Editing an antibody Fv against a DUF3783 protein

The target is a DUF3783 domain-containing protein from Thermococcus: MPKVLAIGFSREELDLLRKTLEVPVECVSRDCLQMPVSEVFESAKGDECPWHERKFVLMADVDGRAIREIIGKVKKLGLGRVIFAAPTEVSMKWTLDELLKELVEEDDYFRALSWAKKNVKKGPFLDFKP

The starting Fv, numbered sequentially along its heavy (H:) and light (L:) chains, is: VH: EVQLQQSGPVLVKPGASVKISCKASGYNFTSYYMHWVRQSNGKSLEWIGRISPTTDAASYKHNFKDKASLTVDKSSSTAYMELHSLTSEDSAVYYCARFSPGYWGQGTTLTVSS VL: QAVVTQESALTTSPGETVTLTCRSSTGAVTKGNGANWVQEKPDHLFTGLIAGSIRRMPGVPARFSGSLIGDKAALTITGAQTEDEAIYFCALKQKPRIVFGGGTKLTVL

Predicted complex (target, then binder):
């Protein structure tokens, strides 16, 4: 069953996600941090999950089209920077804490890459033009 | 700015235990793992382990599982490493570090001498 | 376990460009195992230079740059200076571990 887990959102933001997305959206309690990600997807329920400084939308049982649609819809809500992930068969076995920390590290890298592309056109970084 | 401030140098006899502190500032302490690394006699760096400040869960390199114990105090944003059953081969400089991005403590020199 | 390999020593002169490399025994260096470059100066002073293979840390001189070249991570010093004489370590992520190279001693004569 397609499902979205939301972390870092207020109650009002969660309500907006639920109105906008056509798949179930559940907030995740911080008590789930030591659970395997797969079990969090199976059992997560909640109305508030603002306990993380970053915003996450985690997706399960969705194909590439559904992933793109979810990302597009969430971005249109103007909720700031959101980290999107569809955990793999391997990362579904990690604890939620592990997954979130890996996503933060990856997000930091993409922030650096995006900043370099926009702000250092002629510097020592690679030119990203086609 | 991100800073990692470690406790001062330690001189102990074989068989002792020590606890090294690492106080973090300038970032959200719980968003990143804290790693511990040592360097013996100017040789290569050796990873000891890491700890999640969110869950207190720690992972260790196999040869350090019985040597090191990692803890955190979230209220003071401080990570700790306790080293047990020390021998002269444990004499090294010990560092705390955050690897996304790479910030290093100033190091804590441990000398184990009879 | 991965072995991370670096040149043991390199010699350059002031004003020259020098490139240090970092290779993993288990495969290509990628953004997923993103290289961290760290400078060690006398009295065990460690300074992070590059994170995520390419990102220069705040306060690091612009002559330092990180890149991926083929299967390797690279640290390039463009216009080396005498104060760049140091040991340079590469660190790769092999979750949950961080694996360090043996370090490259850079001499600037």
């Amino acid at each position: 069953m397609p499902k979205v887990l939301a972390i870092g959102f207020s109650r009002e933001e969660l309500d907006l996600l639920r109105k906008t997305l056509e798949v179930p959206v559940e907030c995740v309690s911080r008590d789930c941090l030591q659970m395997p990600v797969s079990e969090v997807f199976e059992s997560a329920k909640g109305d508030e999950c603002p306990w993380h400084e970053r915003k996450f939308v985690l997706m399960a049982d969705v194909d590439g089209r559904a992933i793109r649609e979810i990302i597009g819809k969430v971005k249109k809500l103007g909720l700031g920077r959101v980290i999107f992930a569809a955990p793999t068969e391997v990362s579904m076995k990690w604890t939620l804490d592990e997954l979130l920390k890996e996503l933060v590290e990856e997000d930091d890298y993409f922030r650096a890459l995006s900043w370099a592309k926009k702000n250092v056109k002629k510097g020592p970084f690679l030119d990203f033009k086609p | 700015e991100v800073q990692l401030q470690q406790s001062g140098p330690v001189l102990v006899k074989p068989g002792a235990s020590v606890k090294i502190s690492c106080k973090a500032s300038g970032y959200n302490f719980t968003s990143y793992y804290m790693h511990w690394v040592r360097q013996s006699n100017g040789k290569s760096l050796e990873w000891i382990g890491r700890i999640s400040p969110t869950t207190d869960a720690a992972s260790y390199k196999h040869n350090f599982k019985d040597k090191a114990s990692l803890t955190v105090d979230k209220s003071s944003s401080t990570a700790y490493m306790e080293l047990h059953s020390l021998t002269s081969e444990d004499s090294a400089v010990y560092y705390c570090a955050r690897f996304s991005p790479g910030y290093w403590g100033q190091g804590t020199t441990l000398t184990v001498s009879s | 376990q991965a072995v991370v390999t670096q040149e043991s020593a390199l010699t350059t002169s002031p004003g020259e460009t020098v490139t240090l490399t970092c290779r993993s025994s288990t495969g290509a260096v990628t953004k997923g195992n993103g290289a961290n470059w760290v400078q060690e100066k006398p009295d065990h002073l460690f300074t992070g230079l590059i994170a995520g293979s390419i990102r220069r840390m705040p306060g690091v001189p612009a002559r330092f740059s990180g890149s991926l070249i083929g299967d390797k991570a690279a640290l390039t010093i463009t216009g080396a200076q005498t104060e760049d004489e140091a040991i340079y370590f590469c660190a790769l992520k092999q979750k949950p571990r961080i694996v360090f190279g043996g370090g490259t001693k850079l001499t600037v004569l």

None of these binders has been made or assayed, so all structures and outcomes are predictions.

Q: Trial 1 changes P to E at position H:53, S to T at H:100 and R to Y at L:56. How does it compare with the starting design, the first incumbent?

A: Predicted affinity is lower, so the edits are dropped. L:Y56 rests against F125 (target residues carry no prefix), which arginine only grazed, while the other edited positions keep their contacts. Elsewhere, H:T30 loses its backbone hydrogen bond to K101 and L:K95 its salt bridge to E98, perhaps outweighing the new packing.

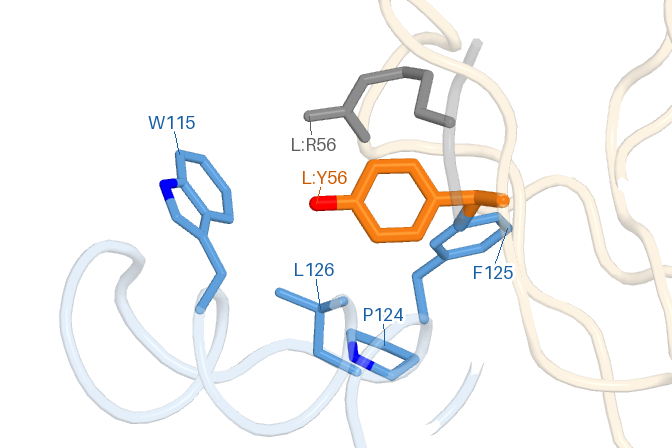
R (gray) to Y (orange) at position L:56, with target residues P124 and F125 in blue. Each close-up shows one of several predicted models, with close polar atoms joined by dashes; some don't hold up in repeat predictions, and the text doesn't count them.

Q: Trial 2 changes I to F at position L:54, in CDR-L2. What happens?

A: Predicted affinity is about the same, and the incumbent stays. Isoleucine packs against Y109, whereas phenylalanine only brushes it, suggesting that this particular contact matters little.

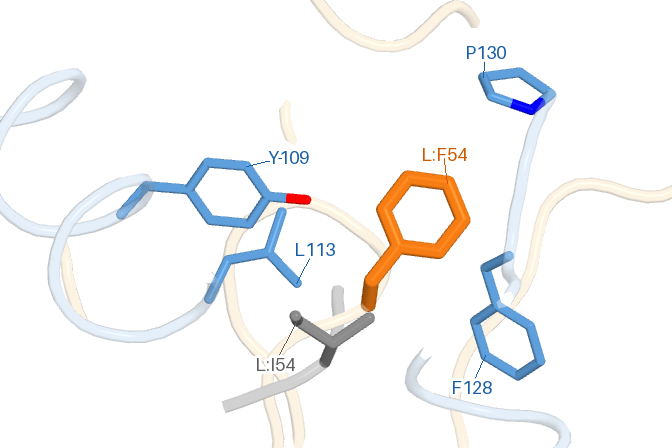
I to F at position L:54, with target Y109 and L113.

Q: What does T to K at position H:54, in CDR-H2, do in trial 3?

A: It makes predicted affinity far lower. Threonine sits against target L33 and hydrogen-bonds to K101. The variant cannot be placed reliably, but a long, positive side chain plausibly fits poorly beside the target's lysine.

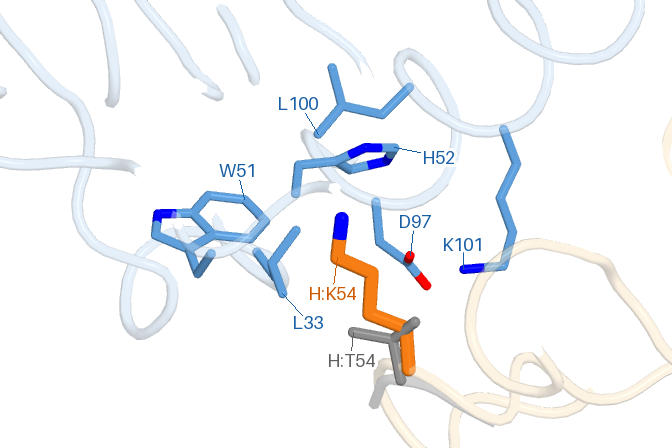
T to K at position H:54, overlaid on the earlier design's pose, with target L33 and K101.

Q: Trial 4 combines Y to D at position H:33, R to F at L:56 and K to R at L:93. How does it fare?

A: Predicted affinity is far lower. In the incumbent, H:Y33 lies against K101, L:K93 pairs with E102 and E105, and L:R56 hardly reaches the target. Losing the ring or reshaping the salt bridges could hurt, but the modelled complex is too uncertain to tell.

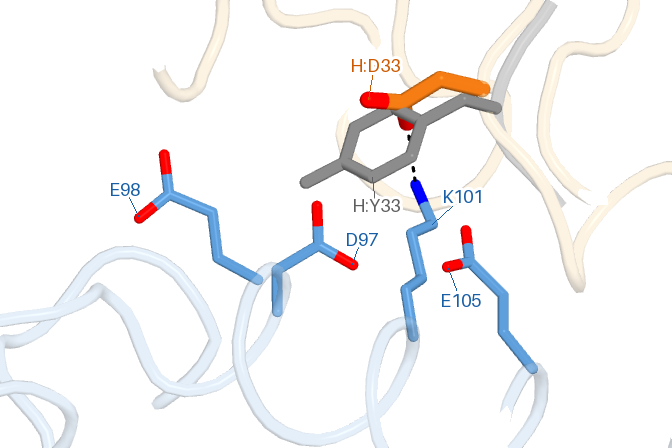
Y to D at position H:33, with target E98 and K101.

Q: Trial 5 makes Y to E at position H:32, R to L at L:55 and K to L at L:95. What is the result?

A: The variant has far lower predicted affinity and no dependable pose. It gives up a tyrosine that hydrogen-bonds to R54 and D108, a lysine that meets W94 and pairs with E98, and a peripheral arginine. The lost polar contacts are plausible causes, though no edit is isolated.

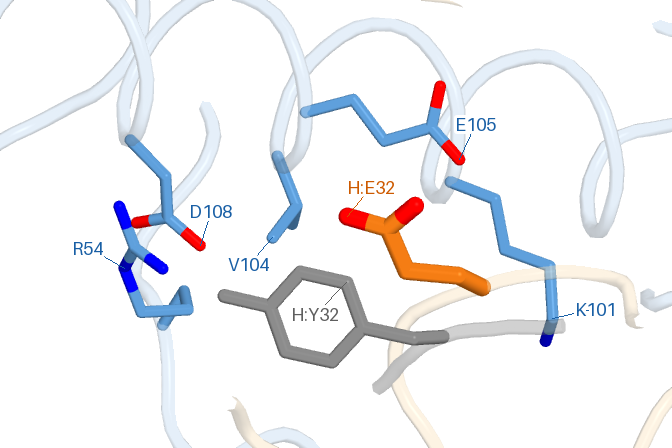
Y to E at position H:32, with target R54, V104 and D108.

Q: Trial 6 changes R to Y at position L:55, in CDR-L2. How does it compare?

A: Predicted affinity is higher, and this becomes the incumbent. Arginine only skimmed D108 and A112, while tyrosine packs against Y109 and L113, a hydrophobic helix surface that probably prefers an uncharged partner. The binder also shifts, bringing H:Y33 against E98 and L:A51 against Y109, while H:S100 loses its packing with E105.

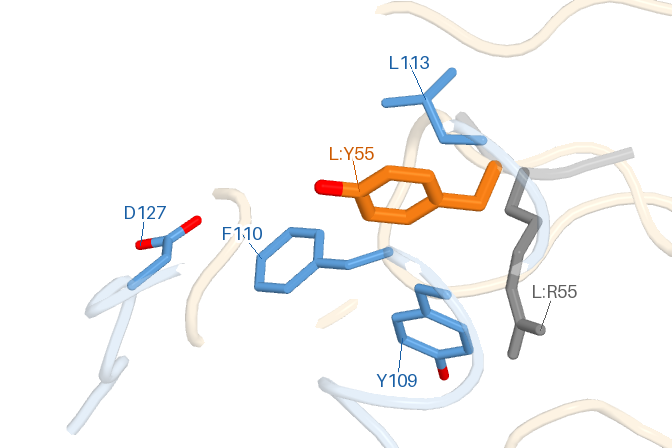
R to Y at position L:55, with the old binder overlaid on the new pose, beside target Y109, F110 and L113.

Q: What follows from Y to D at position H:32, in CDR-H1, in trial 7?

A: Predicted affinity is far lower. Tyrosine hydrogen-bonds to R54 and D108 and lies across V104, E105 and D108, but aspartate merely grazes K101. The pose moves, and contacts with E53 and D97 are lost too. A short acid probably cannot fill the ring's space and may be repelled by its acidic neighbours.

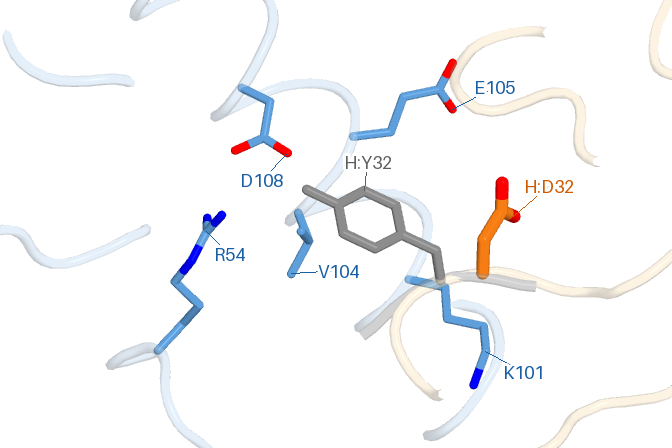
Y to D at position H:32, with target V104, E105 and D108.

Q: Trial 8 changes T to K at position H:55, in CDR-H2. What is the effect?

A: The edit leaves predicted affinity lower. Threonine nestles against target L33, Q34 and D97 and hydrogen-bonds to D97. Lysine keeps only Q34, in a shifted pose that rearranges the bonds around E53. A compact hydroxyl side chain seems to suit D97 better than a long one of opposite charge.

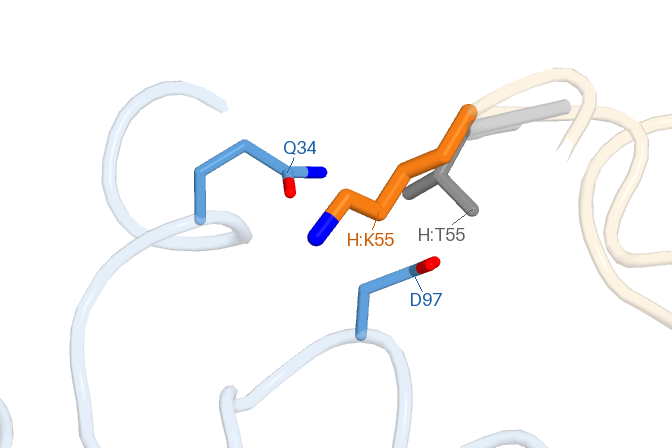
T to K at position H:55, with the old binder overlaid on the new pose, beside target Q34 and D97.

Q: Trial 9 combines F to G at position H:99, S to T at L:53 and K to H at L:95. What happens?

A: Predicted affinity is higher, and all three edits carry forward. In CDR-L3, histidine keeps the W94 packing and trades lysine's salt bridge, by now with E102, for a hydrogen bond to E98. In CDR-H3, glycine just reaches E105 where phenylalanine had no stable contact, and H:S100 gains a backbone hydrogen bond to E105, perhaps through added flexibility. Neither residue at L:53 engages the target steadily. The credit cannot be divided among the edits.

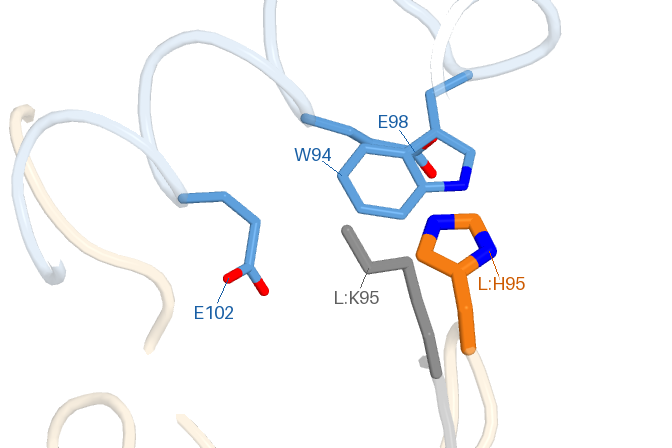
K to H at position L:95, with target W94, E98 and E102.

Q: Trial 10 changes G to Y at position H:99. How does it fare?

A: Predicted affinity is lower. Tyrosine finds no lasting contact, H:S100 loses its backbone bond to E105, and L:Y55 loses packing with F110, although H:Y32 gains some with E105. Since that backbone bond is also absent with phenylalanine, a bulky ring here may hinder the loop's approach.

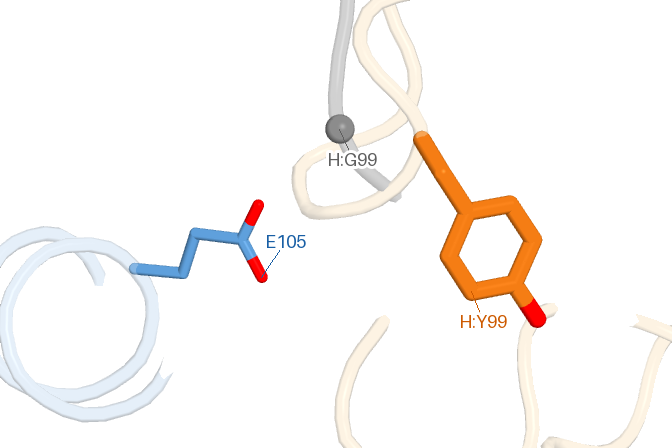
G to Y at position H:99, with target E105.

Q: Trial 11 makes Y to T at position H:32, R to S at H:50 and H to Q at L:95. What is the outcome?

A: Far lower predicted affinity results. Threonine loses the tyrosine's contacts with R54, V104 and D108, serine loses the arginine's salt bridge to E98, and the binder shifts. Glutamine still meets W94 and E98 and hydrogen-bonds to E102, so the heavy-chain edits are the likelier causes.

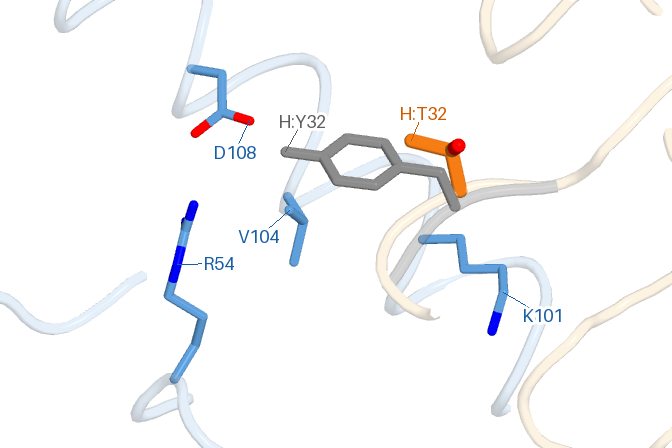
Y to T at position H:32, with target R54, V104 and D108.

Q: What does S to L at position H:31, in CDR-H1, do in trial 12?

A: Predicted affinity is higher, giving a new incumbent. Serine's hydrogen bond to E53 gives way to leucine packing against E53 and V104. Next door, H:Y32 gains packing with E105 and loses its bond to R54. Burying more nonpolar surface apparently outweighs both hydrogen bonds.

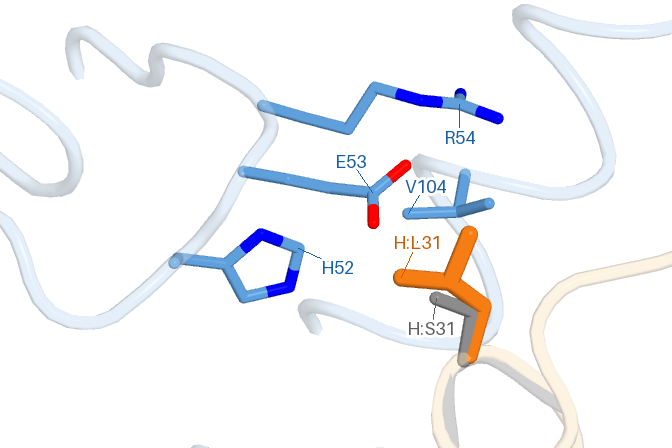
S to L at position H:31, with target E53 and V104.

Q: Trial 13 combines Y to K at position H:32, R to T at H:50 and H to Y at L:95. How does it compare?

A: Predicted affinity is far lower. Lysine forms salt bridges with E105 and D108, and L:Y95 meets W94, E98 and E102. However, H:31 and H:32 lose their packing with V104, H:50 its salt bridge to E98, and H:T55 its bond to D97. The new charge pairs seem unable to repay these losses.

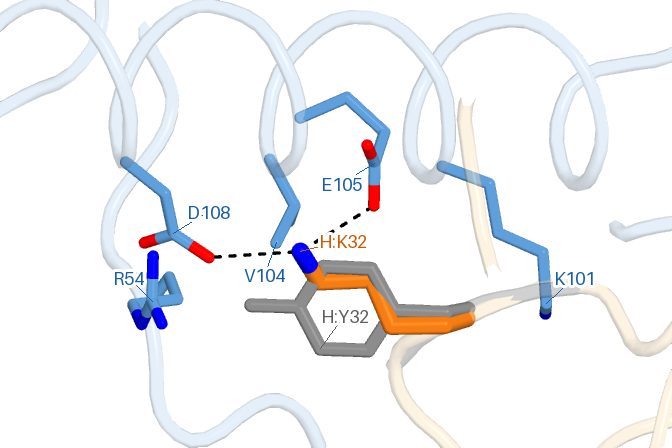
Y to K at position H:32, with target V104, E105 and D108.

Q: Trial 14 changes Y to P at position L:55. What is the effect?

A: There is little change in predicted affinity, so tyrosine stays. Proline still packs against Y109 and L113, though not F110. The pose shifts, costing H:L31 its V104 contact and L:H95 its bond to E98. The contacts do not explain why these losses are tolerated.

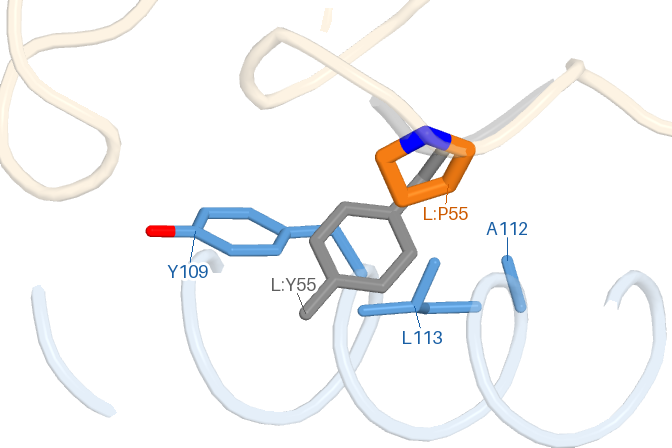
Y to P at position L:55, with the old binder overlaid on the new pose, beside target Y109 and L113.

Q: What comes of Y to F at position L:55 in trial 15?

A: Predicted affinity is essentially unchanged, and the incumbent stands. Phenylalanine covers Y109, F110 and L113 just as tyrosine does, which suggests that the hydroxyl is dispensable.

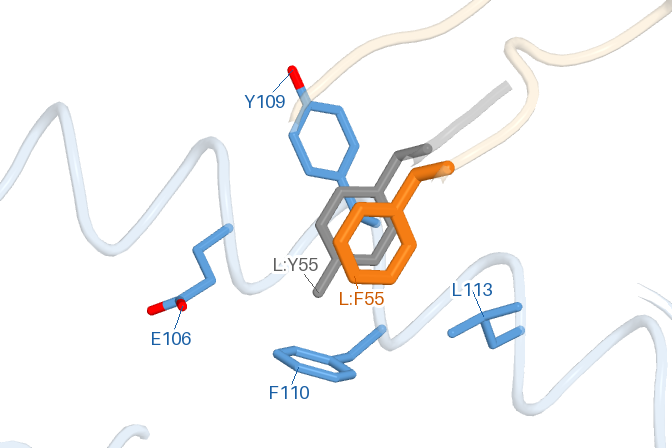
Y to F at position L:55, with target Y109, F110 and L113.

Q: Trial 16 makes Y to I at position H:32, Y to L at H:33 and S to G at H:52. What happens?

A: Predicted affinity is far lower. Isoleucine keeps V104 and E105 but loses D108, leucine keeps K101 but loses E98, and glycine gives up serine's hydrogen bonds to D97 and K101. The remaining packing appears insufficient, though each edit's share is unknown.

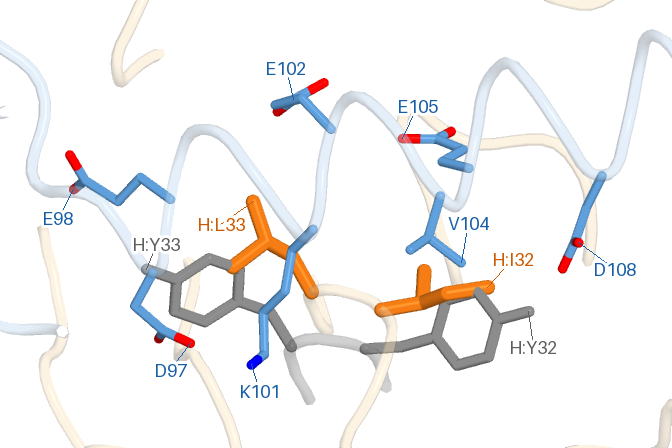
Y to I at position H:32 and Y to L at H:33, with target E98, K101, V104 and D108.

The best design is that of trial 12, with far higher predicted affinity than the start and a confidently modelled interface. It carries H:L31, H:G99, L:T53, L:Y55 and L:H95: VH: EVQLQQSGPVLVKPGASVKISCKASGYNFTLYYMHWVRQSNGKSLEWIGRISPTTDAASYKHNFKDKASLTVDKSSSTAYMELHSLTSEDSAVYYCARGSPGYWGQGTTLTVSS VL: QAVVTQESALTTSPGETVTLTCRSSTGAVTKGNGANWVQEKPDHLFTGLIAGTIYRMPGVPARFSGSLIGDKAALTITGAQTEDEAIYFCALKQHPRIVFGGGTKLTVL

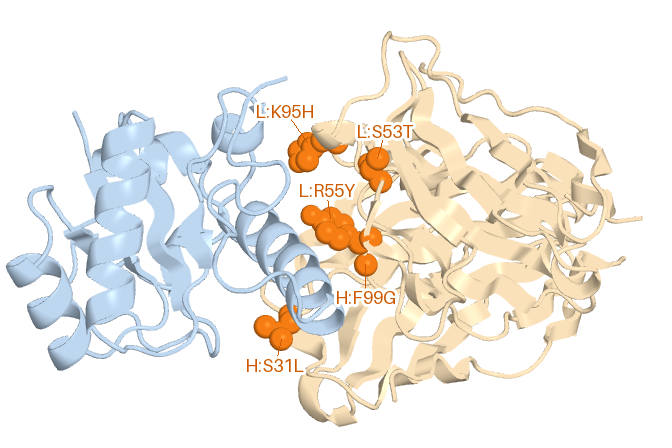
The final complex, with the target pale blue, the binder pale orange and side chains that differ from the start as orange spheres.

Against this target, the predictions favor polar contacts along the charged stretch from D97 to D108, supported by nonpolar packing. They favor tyrosine at H:32, spanning V104, E105 and D108, leucine at H:31, and threonines at H:54 and H:55 to hydrogen-bond with K101 and D97. At L:55 they favor an uncharged ring against Y109 and L113, with tyrosine, phenylalanine and proline about equal.

H:Y33, H:R50, H:S52 and L:K93 also carry the modelled interface and seem worth keeping, though they were edited only in combinations. The same caution applies to histidine at L:95, against W94 and E98. Glycine is favored at H:99, where it may let H:S100 bond to E105. The predictions disfavor a bulky ring at H:99, lysine at H:54 or H:55, and giving up the ring at H:32, especially for aspartate, the one replacement tried alone.